Mutational analysis of a nanobody designed against a Polymorphobacter toxin

The target was a toxin from Polymorphobacter, or possibly one domain of it: MTRYILSPLARADLDNIWEHTTKRWDDDQAETYLRMIQAAIDAVAANPRLGRLYDKVRAGYRRYRAGSHLIMYRETSDAIDIVRVLHEKMDIGSHLPDLS

The starting nanobody, numbered sequentially along its chain, was: QVKLQESGGGLVQPGESLTLSCAVSVRGSRYYILGWYRQAPGKQREMVASIAGDGSTDYLDSVKGRFTVSRDNTKNTVKLQMNSLKPEDTAIYYCNARHAFTILRRDYWGQGTQVTVSS

Folding the sequences together gives this model.
């Protein structure tokens, strides 16, 4: 059984996605998008191997696509750490924190 | 941004009624769970009543049947009707808003309004 934790940066990412989508789309479209992101997070928490390994850039990271965003996460001893939720066009490596 | 402003607190006698009101400034208010919490001196803040966007409610057991929470999405207000007030209801009452999505969940709080029921 695997739970997830949203890092402070991931929480800020999600807040920004909500704000951007509600400005760009109507509220129902924004809700649909955020529900899809929630479902993607739940999916990787239930099966951490769903995301692709991102070891070439940062050891231990996996990424999982949710719409136009990538969920960047890593597995800890008893949870999934959701580290960032970044737009697919961003330079992902430069936005991952230096976690040790 | 979410902004909350309470009103309607005051000093009353046991058995009397008060209505608290909270003006909620938020985009897409129906996606927020609105509610009332209270904190008495020396005690932890506790949930008193909540109301979701679909109108479903939840209450602290000790206020069930005496307090009624309601919301008006047209005016963006949430109200707490407090009947049969008791000295134990004395507290600062806080309006709260929380986004319904778990991944967006944060608590937003008003400044509080004092309710005092004389003993």
């Amino acid at each position: 059984m695997t739970r997830y934790i949203l890092s402070p940066l991931a929480r800020a990412d999600l807040d920004n996605i909500w704000e951007h989508t509600t400005k760009r789309w109507d509220d129902d479209q924004a809700e649909t998008y955020l529900r899809m992101i929630q479902a993607a997070i739940d999916a990787v928490a239930a099966n951490p191997r769903l995301g692709r390994l991102y070891d070439k850039v940062r050891a231990g990271y996996r990424r999982y696509r949710a719409g136009s965003h990538l969920i960047m996460y890593r597995e800890t001893s008893d949870a999934i750490d959701i580290v960032r939720v970044l737009h697919e066009k961003m330079d992902i490596g430069s936005h991952l924190p230096d976690l040790s | 941004q979410v902004k909350l402003q309470e009103s309607g607190g005051g000093l009353v006698q046991p058995g009397e009624s008060l209505t608290l009101s909270c003006a909620v400034s938020v985009r897409g208010s129906r996606y927020y769970i609105l509610g009332w919490y209270r904190q008495a001196p020396g005690k932890q803040r506790e949930m008193v009543a909540s109301i979701a966007g679909d109108g479903s409610t939840d209450y602290l057991d000790s206020v069930k049947g005496r307090f009624t929470v309601s919301r008006d999405n047209t005016k963006n207000t949430v109200k707490l009707q407090m009947n049969s007030l008791k000295p134990e209801d004395t507290a600062i009452y806080y309006c709260n808003a929380r986004h319904a999505f778990t991944i967006l969940r944060r608590d937003y709080w008003g400044q509080g309004t004092q309710v005092t029921v004389s003993s």

All structures and judgements of binding below came from computed predictions of the interface, and none was measured.

1. F101L and I103T, both in the nanobody's CDR3, were predicted to be harmless, and the starting design remained the template. F101 had lain against target E31, L34 and R35, and leucine traded E31 for Q38. Threonine kept the isoleucine's contacts with target L6, L14 and Q38 and its backbone hydrogen bond to Q38. It lost I37 but formed a further hydrogen bond to Q38, which may have compensated.

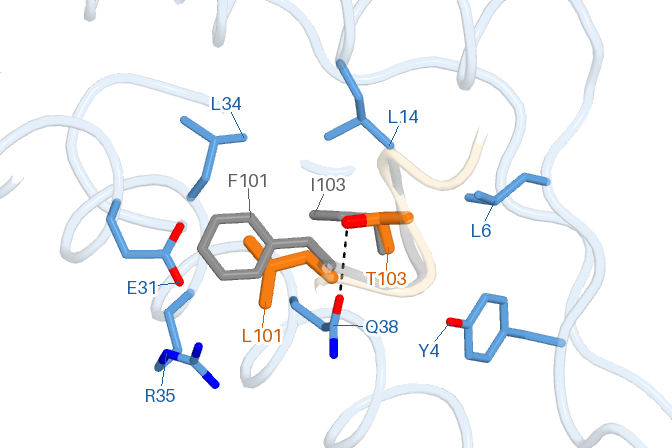
F101L and I103T near target L6, L14, L34, R35 and Q38, with old side chains gray, new ones orange and target residues blue. The close-ups each come from a single predicted structure, whose polar contacts are dashed; the description keeps to bonds found in a majority of the models.

2. With G28K in CDR1 and F101Y, the candidate was less likely to bind, by the model. Glycine had only grazed target D27. The tyrosine hydroxyl may have been unwelcome where phenylalanine met target L34, but the complex could not be modelled reliably, so the new contacts were unknown.

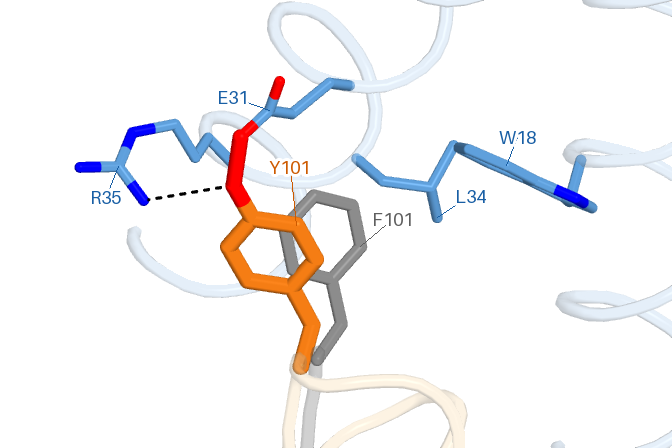
F101Y beside target W18, E31, L34 and R35.

3. Y31K in CDR1, together with F101H, was inferior by the score. Y31 had hydrogen-bonded to target D28 and E31, acidic partners that might have suited lysine, while histidine offered target L34 a more polar ring. No dependable arrangement emerged to show which mutation was responsible.

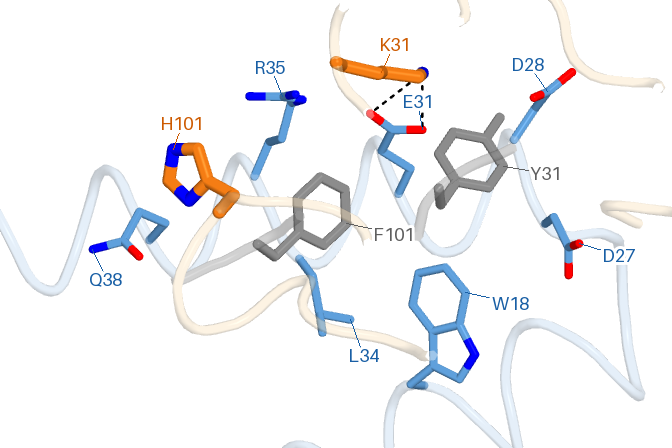
Y31K and F101H near target D28, E31, L34 and R35.

4. The pair Y31A and L104I was predicted to be harmful, and left the nanobody's placement uncertain. Alanine could not make the tyrosine's side-chain hydrogen bonds. L104, in CDR3, had nestled among target L14, W18 and L34, and isoleucine, although equally hydrophobic, branches nearer the backbone and may have fitted less well.

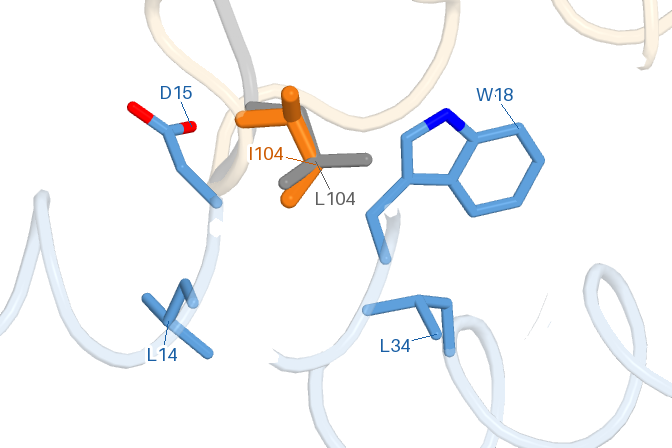
L104I among target L14, W18 and L34.

5. By the model, F101E and I103V made binding less likely. No trustworthy complex was obtained, but glutamate would have brought a negative charge close to target E31 and the nonpolar L34. Valine also shortened a side chain that had reached target L6, L14 and I37.

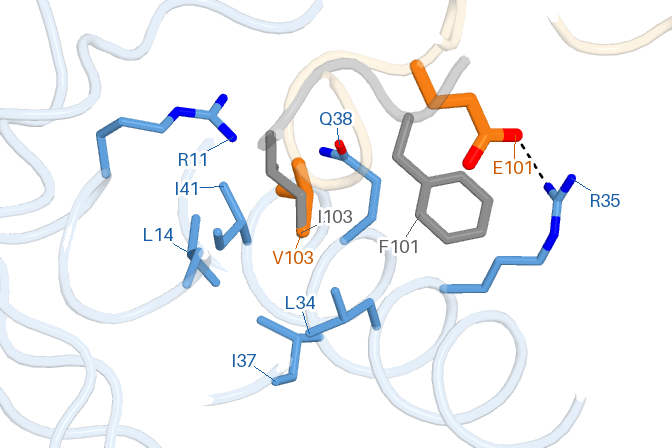
F101E and I103V near target L14, L34, R35, I37 and Q38.

6. A candidate carrying H99W and F101A, both in CDR3, was inferior by the score. H99 had rested against target W18, where a larger ring may have been crowded, and alanine removed most of the surface that had covered target L34 and R35. Both explanations were tentative, since the docking was unresolved.

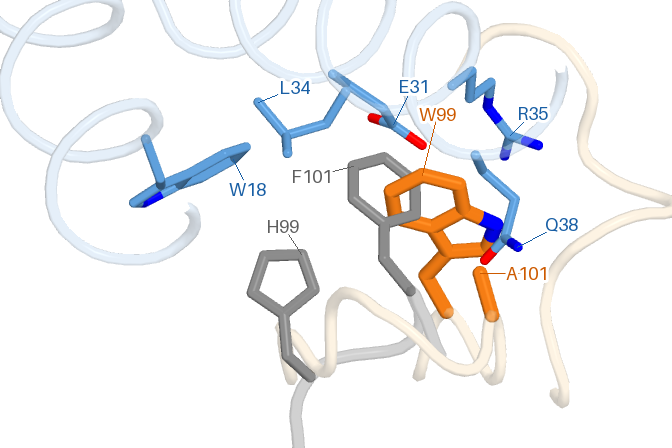
H99W and F101A near target W18, E31, L34 and R35.

7. Y31R with H99R was predicted to be harmful. The arginines replaced rings that had contacted target E31 and W18, respectively. Arginine can pair with carboxylates and stack on tryptophan, yet the model found no convincing complex, suggesting that adding positive charge near this acidic patch was not enough.

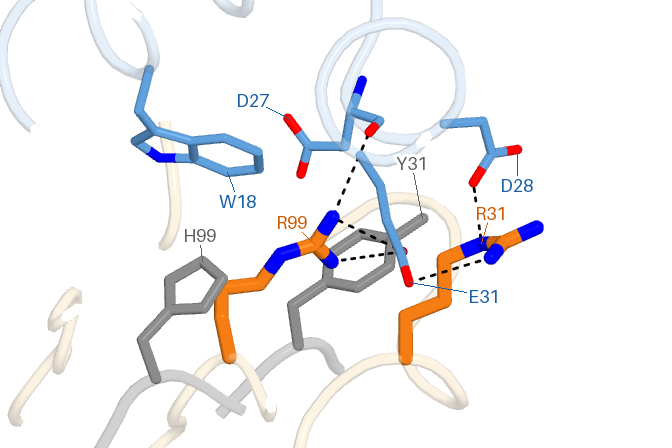
Y31R and H99R near target W18, D27, D28 and E31.

8. Combining G28H and H99W gave a candidate less likely to bind, by the model, with no well-defined position on the toxin. A second decline involving H99W was consistent with crowding at target W18, although replacing the flexible glycine near target D27 could also have contributed.

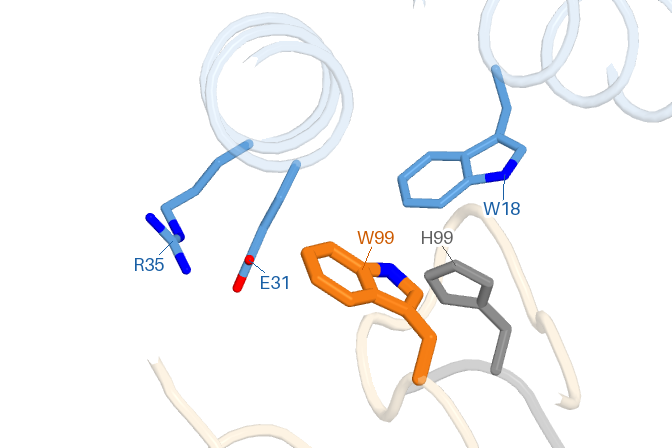
H99W near target W18, E31 and R35.

9. G28A and I103V were inferior to the template by the score. Neither altered charge, yet the predicted complex became unreliable. Valine may have filled the space among target L6, L14 and I37 less well, without the compensating hydrogen bond available to the similarly sized threonine. The alanine's share of the effect was unknown.

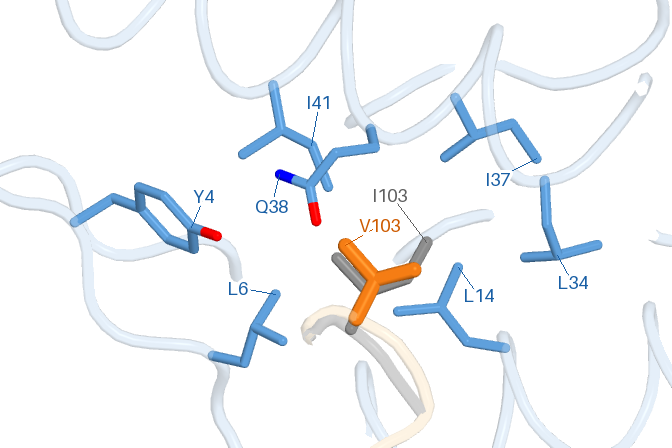
I103V among target L6, L14, I37 and Q38.

10. The CDR1 mutations R30G and Y32I were predicted to be harmful. Glycine eliminated the salt bridge from R30 to target D28, and isoleucine replaced an aromatic ring at the edge of target W18. Either loss might have loosened the loop, but the structure was too uncertain to tell.

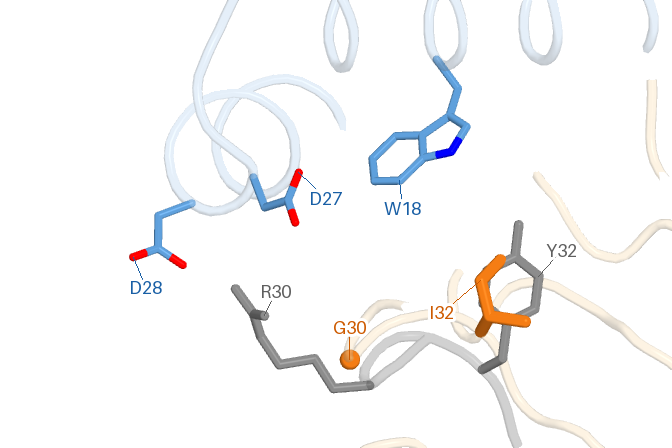
R30G and Y32I near target W18, D27 and D28.

11. Binding was less likely, by the model, after Y32V and H99T. Both original rings had bordered target W18, the histidine more closely. Short, branched replacements would probably have left that tryptophan less covered, although no credible complex was available to confirm this.

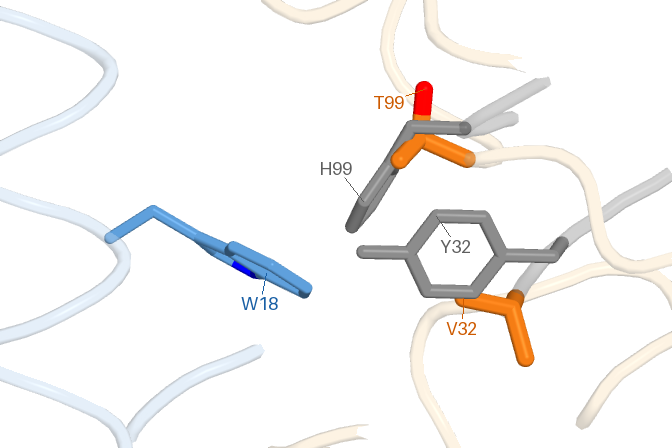
Y32V and H99T beside target W18.

12. Y31W and I103L were predicted to be harmless, and the template was retained. Tryptophan gave up the hydrogen bonds to target D28 and E31 but formed one to D27 and lay against W18, D27 and E31. Leucine exchanged target L6 for I41 and lost the backbone bond to Q38, while F101 parted from target E31. Gains and losses apparently balanced.

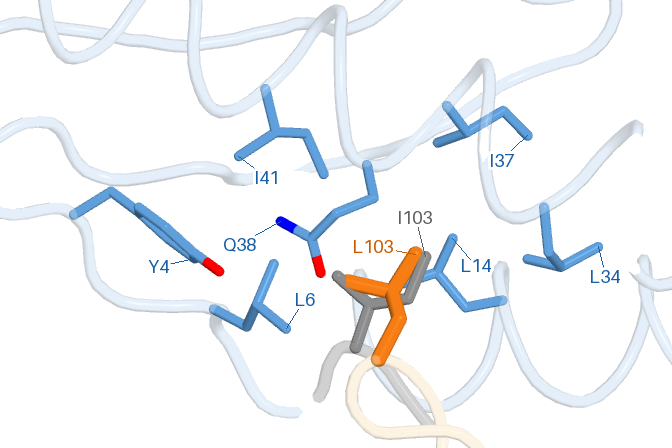
I103L among target L6, L14, I37, Q38 and I41.

13. When I103L was paired with Y31N, the candidate was inferior by the score and could not be placed with confidence. The leucine had been tolerated alongside W31, so the difference pointed to asparagine, at least in this background. It may have reproduced neither the tyrosine's hydrogen bonds nor the tryptophan's broad contact.

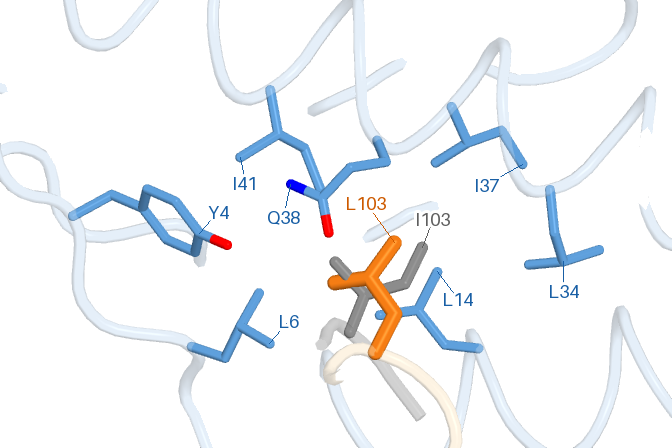
I103L near target L6, L14, I37 and Q38.

14. Y31S, with A100P in CDR3, left the candidate about as likely to bind, by the model, and was not adopted. Serine preserved the hydrogen bond to target E31, lost that to D28 and touched W18, so a large ring was evidently dispensable here. Neither residue at position 100 contacted the toxin consistently.

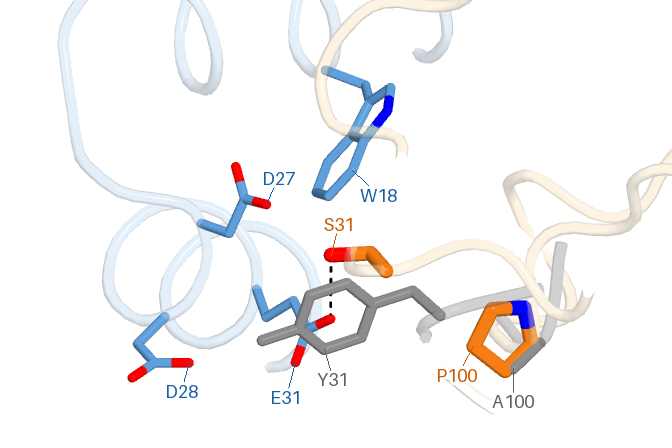
Y31S and A100P, with target W18, D27, D28 and E31.

15. G28L plus I103L was level with the template by the score and did not replace it. L28 made no lasting contact, and L103 kept only target L14 and Q38, without the backbone bond. F101 also lost target E31. New hydrogen bonds from nanobody S29, Y32 and Y108 to target D27, E19 and D15, respectively, may have offset these losses.

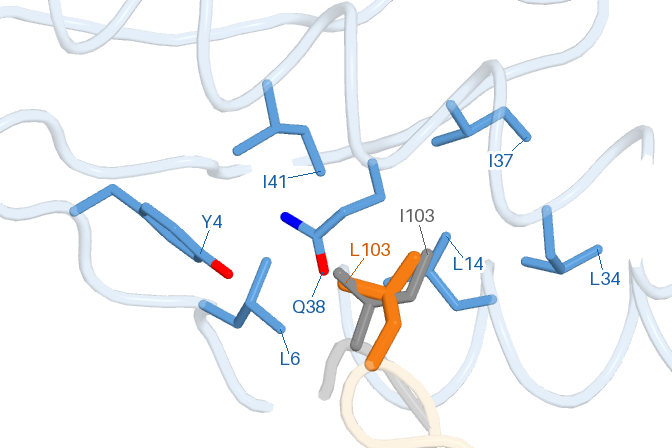
I103L shown with target L6, L14, I37 and Q38.

16. With Y31S and F101L, the candidate was far more likely to bind, by the model, and became the template. Serine kept the hydrogen bond to target E31 and met W18, while leucine moved from E31 toward Q38, retaining L34 and R35. Nanobody R27 now lay along target T22 and K23, and Y32 hydrogen-bonded to target W18. The smaller side chains perhaps let both loops settle more closely. Each mutation had appeared earlier in a neutral pair, so neither could be credited alone.

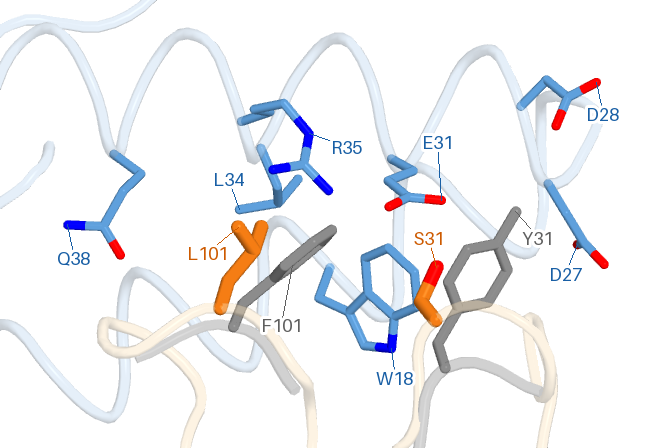
Y31S and F101L near target W18, E31, L34, R35 and Q38.

17. L101R and L104K, made on the new template, were predicted to be severely harmful. The leucines had both contacted target L34, with L104 also meeting L14 and W18. Burying charges on this nonpolar surface would be costly, and R101 might have been repelled by target R35. The model yielded no reliable complex in which to check this.

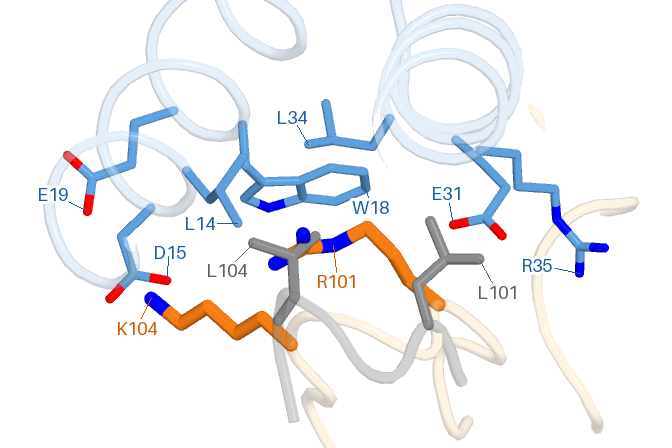
L101R and L104K near target L14, W18, L34 and R35.

18. The CDR3 pair L104Y and R105D was inferior by the score. Tyrosine kept the leucine's contacts and added a hydrogen bond to the backbone of target L14. Aspartate formed a salt bridge with target R11, which arginine had only brushed, and nanobody T102 gained a hydrogen bond to target Q38. However, I103 lost target L6 and I37, suggesting that the new polar bonds came at the expense of hydrophobic fit.

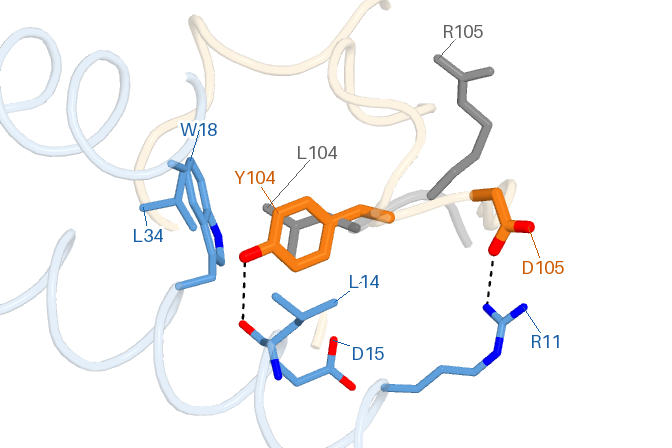
L104Y and R105D near target R11, L14, W18 and L34.

19. S29F in CDR1 and T102P in CDR3 were predicted to be helpful, and both were carried forward. Phenylalanine, like serine, made only marginal contact with target D27. Proline replaced the threonine's backbone hydrogen bond to target Q38 with a close packing contact and may have stiffened the loop. The contacts did not clearly explain the gain or assign it to either mutation.

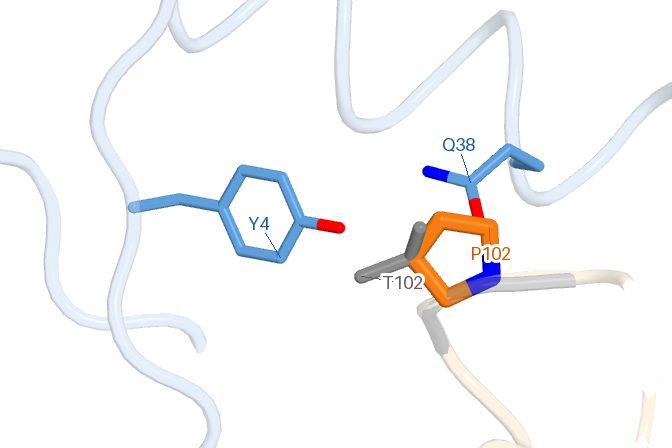
T102P near target Y4 and Q38.

This last candidate was the best overall. It carried S29F, Y31S, F101L and T102P, had a confidently modelled interface, and was far more likely to bind than the starting design, by the model.

Its sequence was: QVKLQESGGGLVQPGESLTLSCAVSVRGFRSYILGWYRQAPGKQREMVASIAGDGSTDYLDSVKGRFTVSRDNTKNTVKLQMNSLKPEDTAIYYCNARHALPILRRDYWGQGTQVTVSS

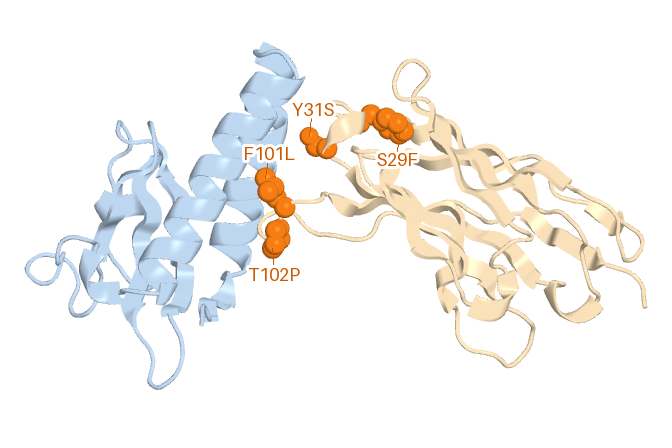
The final complex, with the target pale blue, the nanobody pale orange and side chains that differ from the start as orange spheres.

The predictions favored a hydrophobic CDR3 laid against the toxin's helices and an adjoining strand. In the final design, L101 covered target L34 and R35, P102 met Q38, and L104 sat among L14, W18 and L34. I103 reached target Y4, L6, L14, I37 and Q38 and hydrogen-bonded to Q38 through its backbone, although threonine and leucine were tolerated there in some combinations.

Around target W18, the predictions favored the rings of Y32 and H99 together with a small serine at position 31 that also hydrogen-bonded to target E31. At the margins, nanobody R27 lay against target T22 and K23, and the backbone of R105 bonded to target R11.

The predictions disfavored candidates with charged, polar or very small residues at 101, replacements for L104 or H99, valine at 103, branched aliphatic residues at 32, or basic residues at 31. Because mutations were always made in pairs, these cautions applied most firmly to the combinations tried. Additional polar bonds were no guarantee of better predicted binding when hydrophobic contact was lost.